The binder covered a stretch of β-strands and their neighbouring loops on a DUF5072 domain-containing protein, a surface where aliphatic and aromatic side chains lay among acidic and other polar groups. All structures and binding effects described here were predicted by computation, and none was measured.

Target sequence: MYKQLGLVDLISAIQKKVQDNTGAKCYDSVPDNAPSPFYFAEVIGKRPAHSKTMWRDIFTVWIHAIAEPGGSSVQIYELIQNLEEALSEDIELPEGFDLIMQTNNGVQTIKTDETNEKHAVLAYEFMICYGFKCKI

Starting minibinder, 70 residues: SLAEEIRAIAQAISDAADAAFDLEFAQVEKVRREQGEIAGNLLEGSISFRKYVFLKKLEEFTDALLRRVQ

Backbone model:
């Protein structure tokens, strides 16, 4: 038996890294009156990636960037760049969990929402090792 | 005044939306139990963002109306 990484711990680590390195808020549930710009993150999938010797999962996370209403595409491009730079540094996980790979899978969409806010979605994958499978 | 009536209508719409979204949020734990924690969390996130968008549009519309009567 092994202890898996909780989704709360993963999202918290992502929120902390993004907020620390960008200075923008990163939510896991968007508050009613959140001032743009902001990010929010959601775990969209988890799949096993165990090896012969290791307990591992891959988590797929979408990070949304929401720009202020109006004008130019400059702010959404800056939000994307700042996010990618923030996550060029690995997230920090609680003791007992090793981040094996943090992969930027790129910008999935850029659109303008009905609020006139530019909205980008970036996809990341996190492979996390929980420990080694027991000895024979 | 007309401004007061516009604000009252906007508040009534906001209250009705809160109630409707509360019904959607009430289903999140059922989904989490039946389909797993990721599915429940995705539903919750989706509902929260849709509510954010709705309330922001309502605020923008209300502000535009108020500017026209002043």
């Amino acid at each position: 038996m092994y202890k898996q990484l909780g989704l709360v711990d993963l999202i918290s680590a992502i929120q902390k890294k993004v907020q620390d390195n960008t200075g923008a808020k990163c939510y896991d549930s968007v508050p009613d009156n959140a001032p743009s710009p902001f990010y929010f993150a959601e775990v969209i999938g988890k799949r096993p990636a165990h090896s012969k010797t290791m307990w591992r999962d891959i988590f797929t996370v979408w990070i949304h960037a929401i720009a202020e209403p109006g004008g130019s595409s400059v702010q959404i491009y800056e939000l994307i760049q700042n996010l990618e730079e923030a996550l060029s540094e690995d997230i920090e996980l609680p003791e007992g969990f090793d981040l094996i790979m943090q992969t930027n899978n790129g910008v999935q969409t850029i659109k303008t929402d009905e609020t006139n806010e530019k909205h980008a979605v970036l996809a990341y994958e996190f492979m996390i090792c929980y420990g080694f499978k027991c000895k024979i | 005044s007309l401004a007061e009536e516009i604000r009252a209508i906007a508040q009534a719409i906001s209250d009705a939306a809160d109630a409707a979204f509360d019904l959607e949020f009430a289903q999140v734990e059922k989904v989490r139990r039946e389909q797993g924690e990721i599915a429940g969390n995705l539903l919750e996130g989706s509902i929260s963002f849709r509510k954010y968008v709705f309330l922001k549009k309502l605020e923008e519309f209300t502000d535009a109306l108020l500017r026209r009567v002043q």

The binder's second helix ran across this surface, from target Leu7 and the strand spanning Glu42 to Lys46, past Phe38 and Phe40, to the loops bearing Asp32 and Thr115. Each candidate carried one substitution and was compared with the baseline, the best design up to that point.

## Candidate 1: V53L

As a result of V53L, predicted affinity toward the target was gained. Binder Val53 had rested against target Thr115, and leucine kept that contact while reaching Glu114 as well. The longer side chain probably fitted this loop more fully, and leucine also tends to suit a helix better than β-branched valine. V53L entered the baseline.

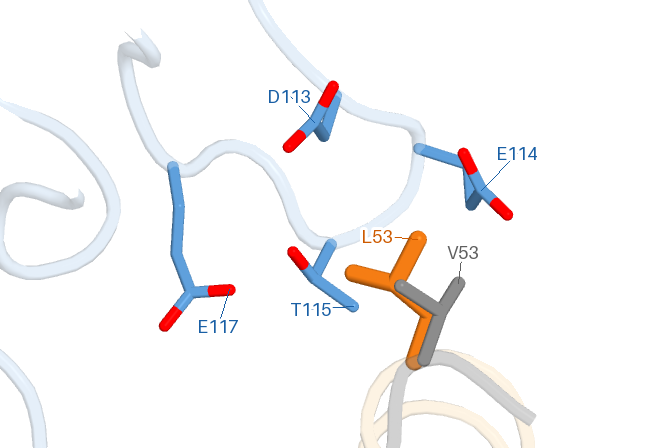
V53L beside target Asp113, Glu114, Thr115 and Glu117, with the old side chain gray, the new one orange and target residues blue. In every panel, a dashed line is a polar contact in that particular model; the text counts only contacts that most of the models share.

## Candidate 2: F61D

Given F61D, the binder was expected to bind the target better. Neither phenylalanine nor aspartate held a steady target contact from this position late in the second helix, and binder Ile38 lost its contact with target Lys46. The contacts therefore did not explain the gain. F61D was carried forward with V53L.

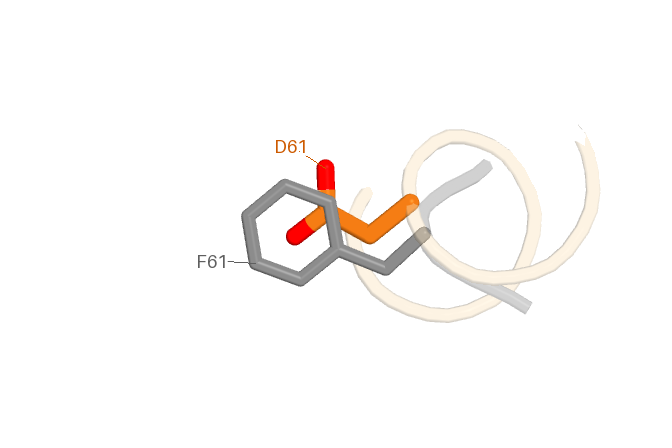
F61D on the binder, with no target residue near enough to be drawn.

## Candidate 3: L55F

The L55F variant was modelled as a far worse binder of the target than the baseline. Binder Leu55 had lain against target Asp32, whereas phenylalanine found no lasting partner, and binder Phe49 parted from target Val30. The rigid ring may have been unable to settle against this loop as leucine did. Leu55 was retained.

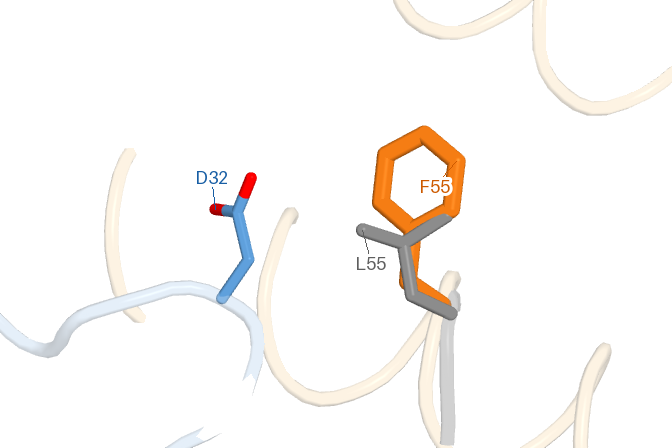
L55F beside target Asp32.

## Candidate 4: L53N

Predicted binding by the L53N variant trailed far behind that of the baseline. In the baseline, binder Leu53 touched target Asp113, Glu114 and Thr115; with asparagine, the binder could not be placed reliably. Together with the valine result, this suggested that these polar residues were best met by a nonpolar side chain of sufficient reach. Leu53 stayed.

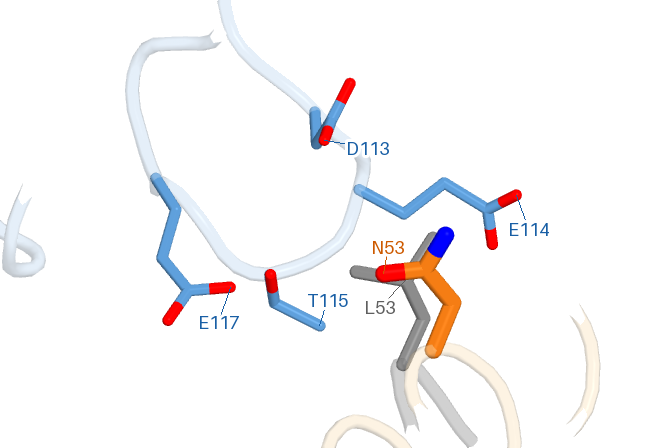
L53N with target Asp113, Glu114, Thr115 and Glu117.

## Candidate 5: K51L

According to the prediction, the K51L variant bound the target far worse than the baseline. Binder Lys51 had lain alongside target Asp32 and formed a salt bridge with it. Leucine offered the carboxylate no positive charge, a plausible reason why no convincing bound arrangement emerged. The baseline kept its lysine.

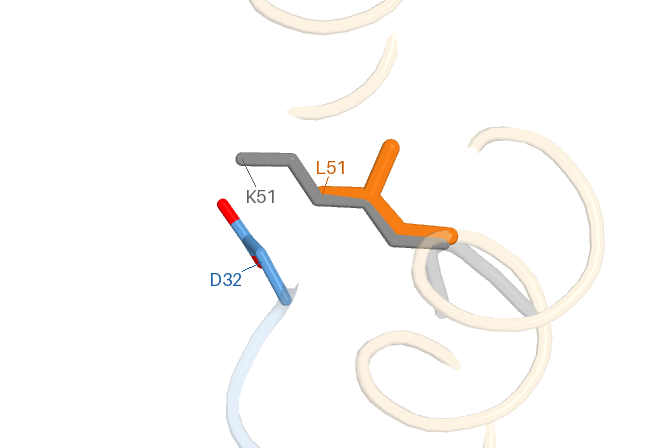
K51L near target Asp32, with the variant laid onto the earlier design's pose.

## Candidate 6: I38F

In sum, I38F was a predicted setback. Binder Ile38 had nestled against target Leu7, Val43, Ile44 and Gly45. Phenylalanine kept these partners and added Lys46, while binder Lys56 lost touch with target Pro69 farther along the interface. The bulkier ring may have shifted the seating of the helix, and it was not adopted.

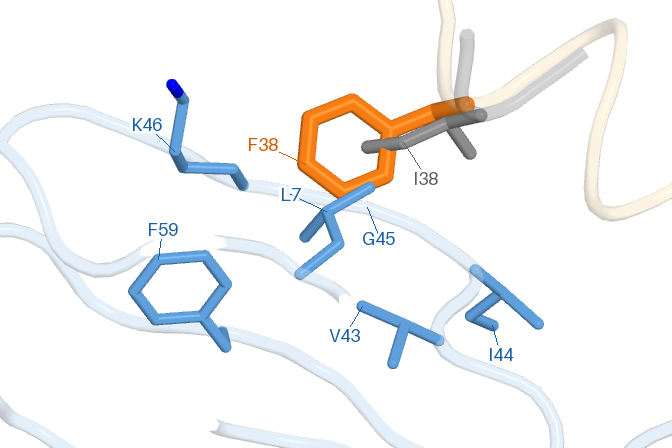
I38F among target Leu7, Val43, Ile44, Gly45, Lys46 and Phe59.

## Candidate 7: I38Y

As a result of I38Y, a great deal of computed affinity was lost. Tyrosine still touched target Leu7 and Val43, but exchanged Ile44 and Gly45 for Lys46 and Phe59. Binder Leu42 and Lys56 also left target Glu42 and Pro69, respectively. Both aromatic residues thus fared worse than isoleucine, which was retained, and the hydroxyl probably made the ring still harder to accommodate.

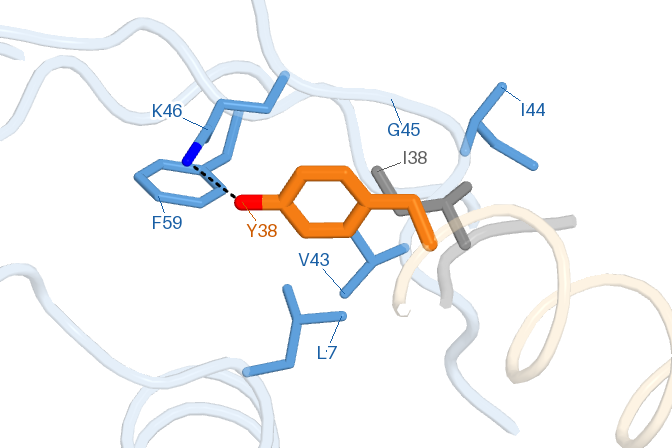
I38Y among target Leu7, Val43, Ile44, Gly45, Lys46 and Phe59.

## Candidate 8: S48Q

With S48Q, the binder was predicted to hold the target far more weakly. Binder Ser48 had sat against target Ser29 and Val30, hydrogen bonding to the backbone of Val30. The glutamine variant had no well-defined placement. So close an approach to the main chain probably left room only for a short side chain, and serine remained.

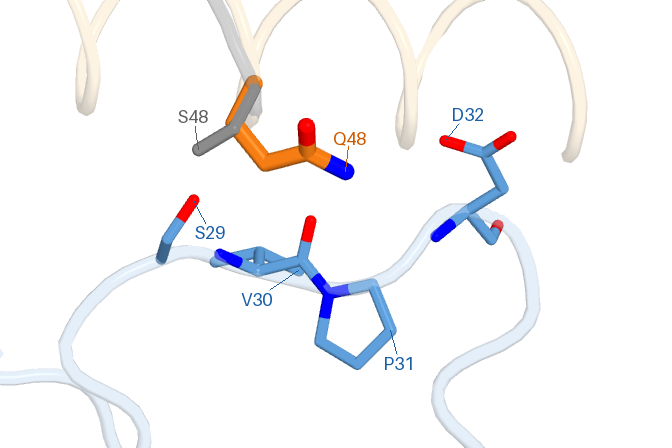
S48Q overlaid on the earlier design's pose, beside target Ser29, Val30, Pro31 and Asp32.

## Candidate 9: E37W

Toward this target, the E37W variant was a much poorer predicted binder than the baseline. Binder Glu37 had touched target Leu7 at one end of the interface. Although tryptophan can pair well with leucine, the variant yielded no trustworthy complex. Excess bulk or the lost charge might have been responsible, but the contacts did not settle the matter. Glu37 was kept.

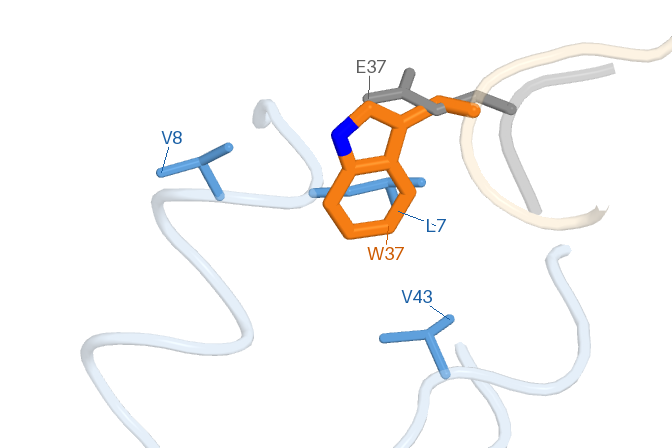
E37W superimposed on the earlier design's pose, near target Leu7, Val8 and Val43.

## Candidate 10: Y52W

Computed binding by the Y52W variant fell far short of the baseline's. Binder Tyr52 had fitted against target Val30, Ala34, Phe38 and Glu117, with a hydrogen bond to Glu117. Tryptophan kept Val30 and Phe38, reached Ile66 and bonded to the Ala34 backbone instead. Binder Phe49 lost target Val30, and binder Leu53 lost target Glu114 and Thr115, suggesting that the larger ring was housed at its neighbours' expense. Tyr52 stayed.

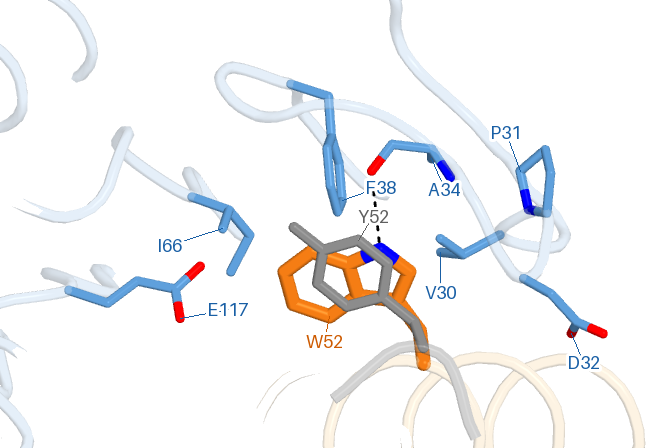
Y52W with target Val30, Pro31, Asp32, Ala34, Phe38, Ile66 and Glu117.

## Candidate 11: F49L

The prediction had the F49L variant binding the target worse than the baseline. Binder Phe49 had spanned target Val30, Phe40, Ile66 and His119, of which leucine reached only Val30. Elsewhere, binder Ile38 gained target Lys46, while binder Lys56 traded target Pro69 for a hydrogen bond to Ser36. In this background, those adjustments apparently did not make up for the missing ring, and Phe49 was retained.

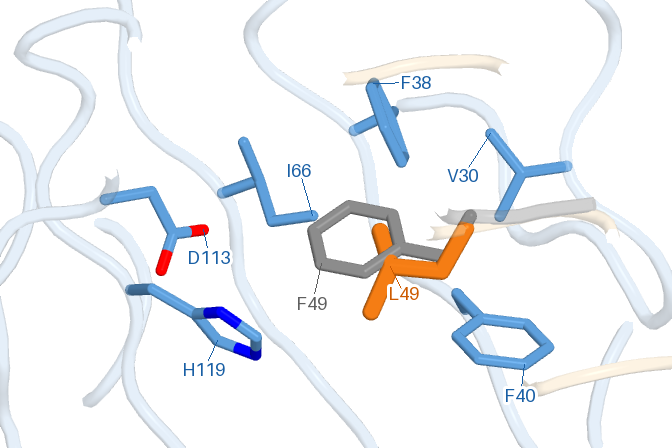
F49L facing target Val30, Phe38, Phe40, Ile66, Asp113 and His119.

## Candidate 12: E60L

The computed verdict on E60L was a severe setback. Binder Glu60 had leaned on target Thr115, and with leucine no dependable binding geometry was found. A purely nonpolar side chain may have been ill suited to this polar edge of the interface. The baseline was unchanged.

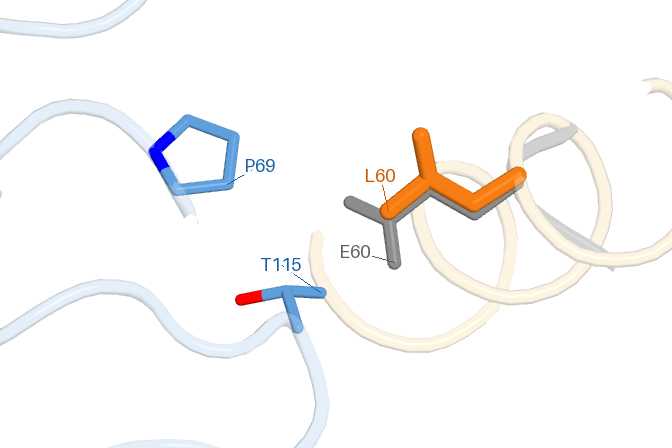
E60L laid onto the earlier design's pose, beside target Pro69 and Thr115.

## Candidate 13: K56M

As a result of K56M, predicted affinity dropped sharply. Binder Lys56 had contacted target Pro69, Thr115 and Glu117, forming a salt bridge with the glutamate. With methionine, the binder's position became uncertain. Because methionine preserved much of lysine's length and flexibility, the missing charged amino group was the likely cause. Lys56 was kept.

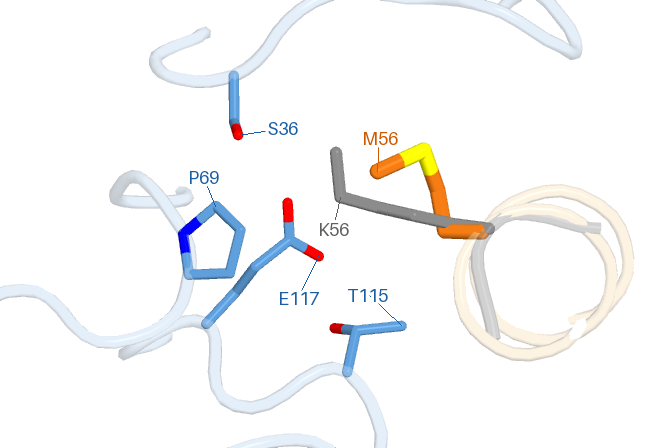
K56M overlaid on the earlier design's pose, with target Ser36, Pro69, Thr115 and Glu117.

## Candidate 14: E60Q

Once given E60Q, the binder was expected to bind better than the baseline. Glutamine preserved glutamate's contact with target Thr115 and added a hydrogen bond to its backbone, while binder Lys56 gained one to target Ser36. Leucine had also removed the negative charge and fared badly, so the benefit probably depended on the amide, which could donate a hydrogen bond. E60Q joined V53L and F61D in the baseline.

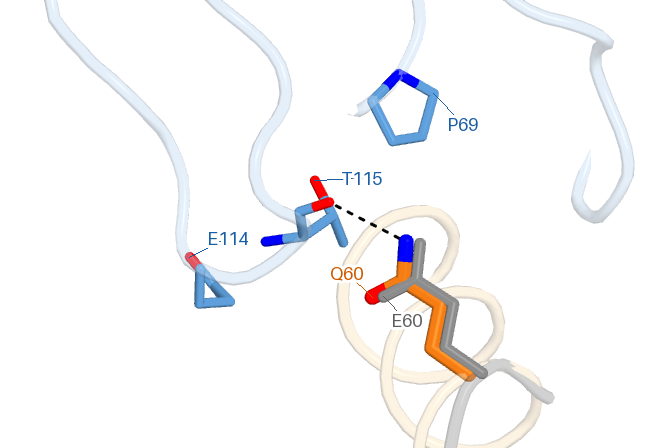
E60Q beside target Pro69, Glu114 and Thr115.

## Candidate 15: F49L alongside Gln60

On the updated baseline, the F49L variant was predicted to be about as good a binder as its parent. Leucine again kept target Val30 and gave up Phe40, Ile66 and His119, and this time binder Lys56 lost its packing against target Glu117. Binder Gln60 may have made the ring more dispensable, although the contacts did not show how. With no gain, Phe49 stayed.

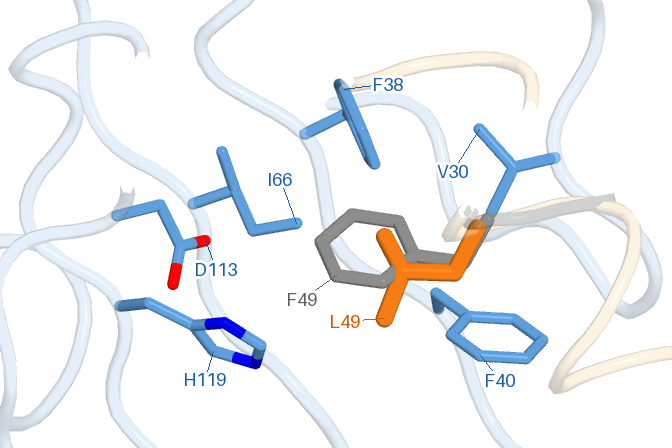
F49L with target Val30, Phe38, Phe40, Ile66, Asp113 and His119.

## Candidate 16: Y52R

Modelled binding by the Y52R variant lagged far behind that of the baseline. Arginine touched target Val30, Asp32 and Phe38, bonded to the Ala34 backbone and replaced tyrosine's hydrogen bond to Glu117 with a salt bridge. Binder Ile38, Leu42 and Ser48 picked up contacts, but Ile38 lost target Ile44, and binder Lys56 lost target Ser36 and Pro69. The new charge pair apparently could not replace the fit of the phenolic ring, and tyrosine was retained.

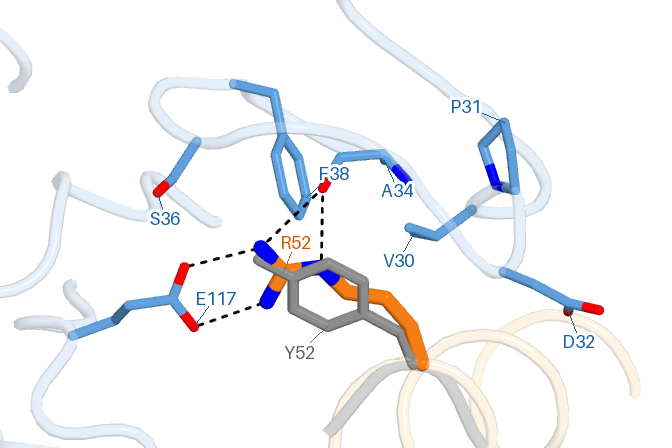
Y52R among target Val30, Pro31, Asp32, Ala34, Ser36, Phe38 and Glu117.

## The resulting design and the target's preferences

The best design combined V53L, F61D and E60Q. It was predicted to bind far better than the starting design, and its interface was modelled with confidence.

Final sequence: SLAEEIRAIAQAISDAADAAFDLEFAQVEKVRREQGEIAGNLLEGSISFRKYLFLKKLEQDTDALLRRVQ

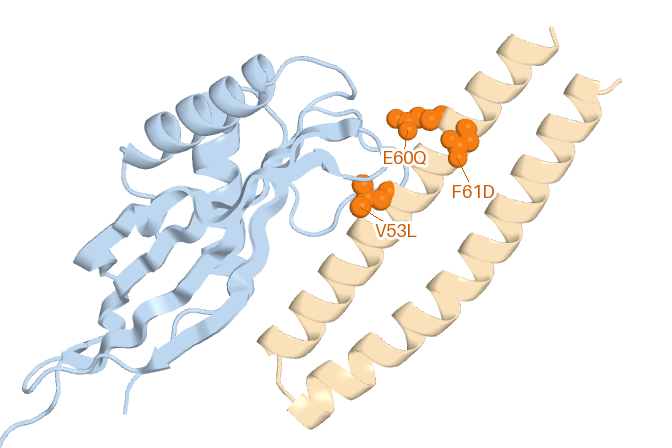
The whole final complex, with the target pale blue, the binder pale orange and the side chains that differ from the start as orange spheres.

The predictions favored a helix whose nonpolar side chains were matched in size to this surface. On the binder, that meant isoleucine at 38 against target Leu7 and the Val43 strand, leucine at 53 against Asp113 to Thr115, and leucine at 55 beside Asp32. Position 52 was best served by tyrosine, which combined aromatic packing with a hydrogen bond to target Glu117. Phenylalanine was the safer choice at 49, though leucine did about as well once Gln60 was present.

Among polar groups, the predictions favored binder lysines at 51 and 56 opposite target Asp32 and Glu117, a small serine at 48 for the Val30 backbone, and glutamine at 60 for the Thr115 backbone. Aspartate was preferred to phenylalanine at 61, for reasons the interface did not reveal. They disfavored bulky aromatics at 37, 38 and 55, tryptophan or arginine at 52, glutamine at 48, asparagine at 53, and nonpolar replacements at 51, 56 and 60.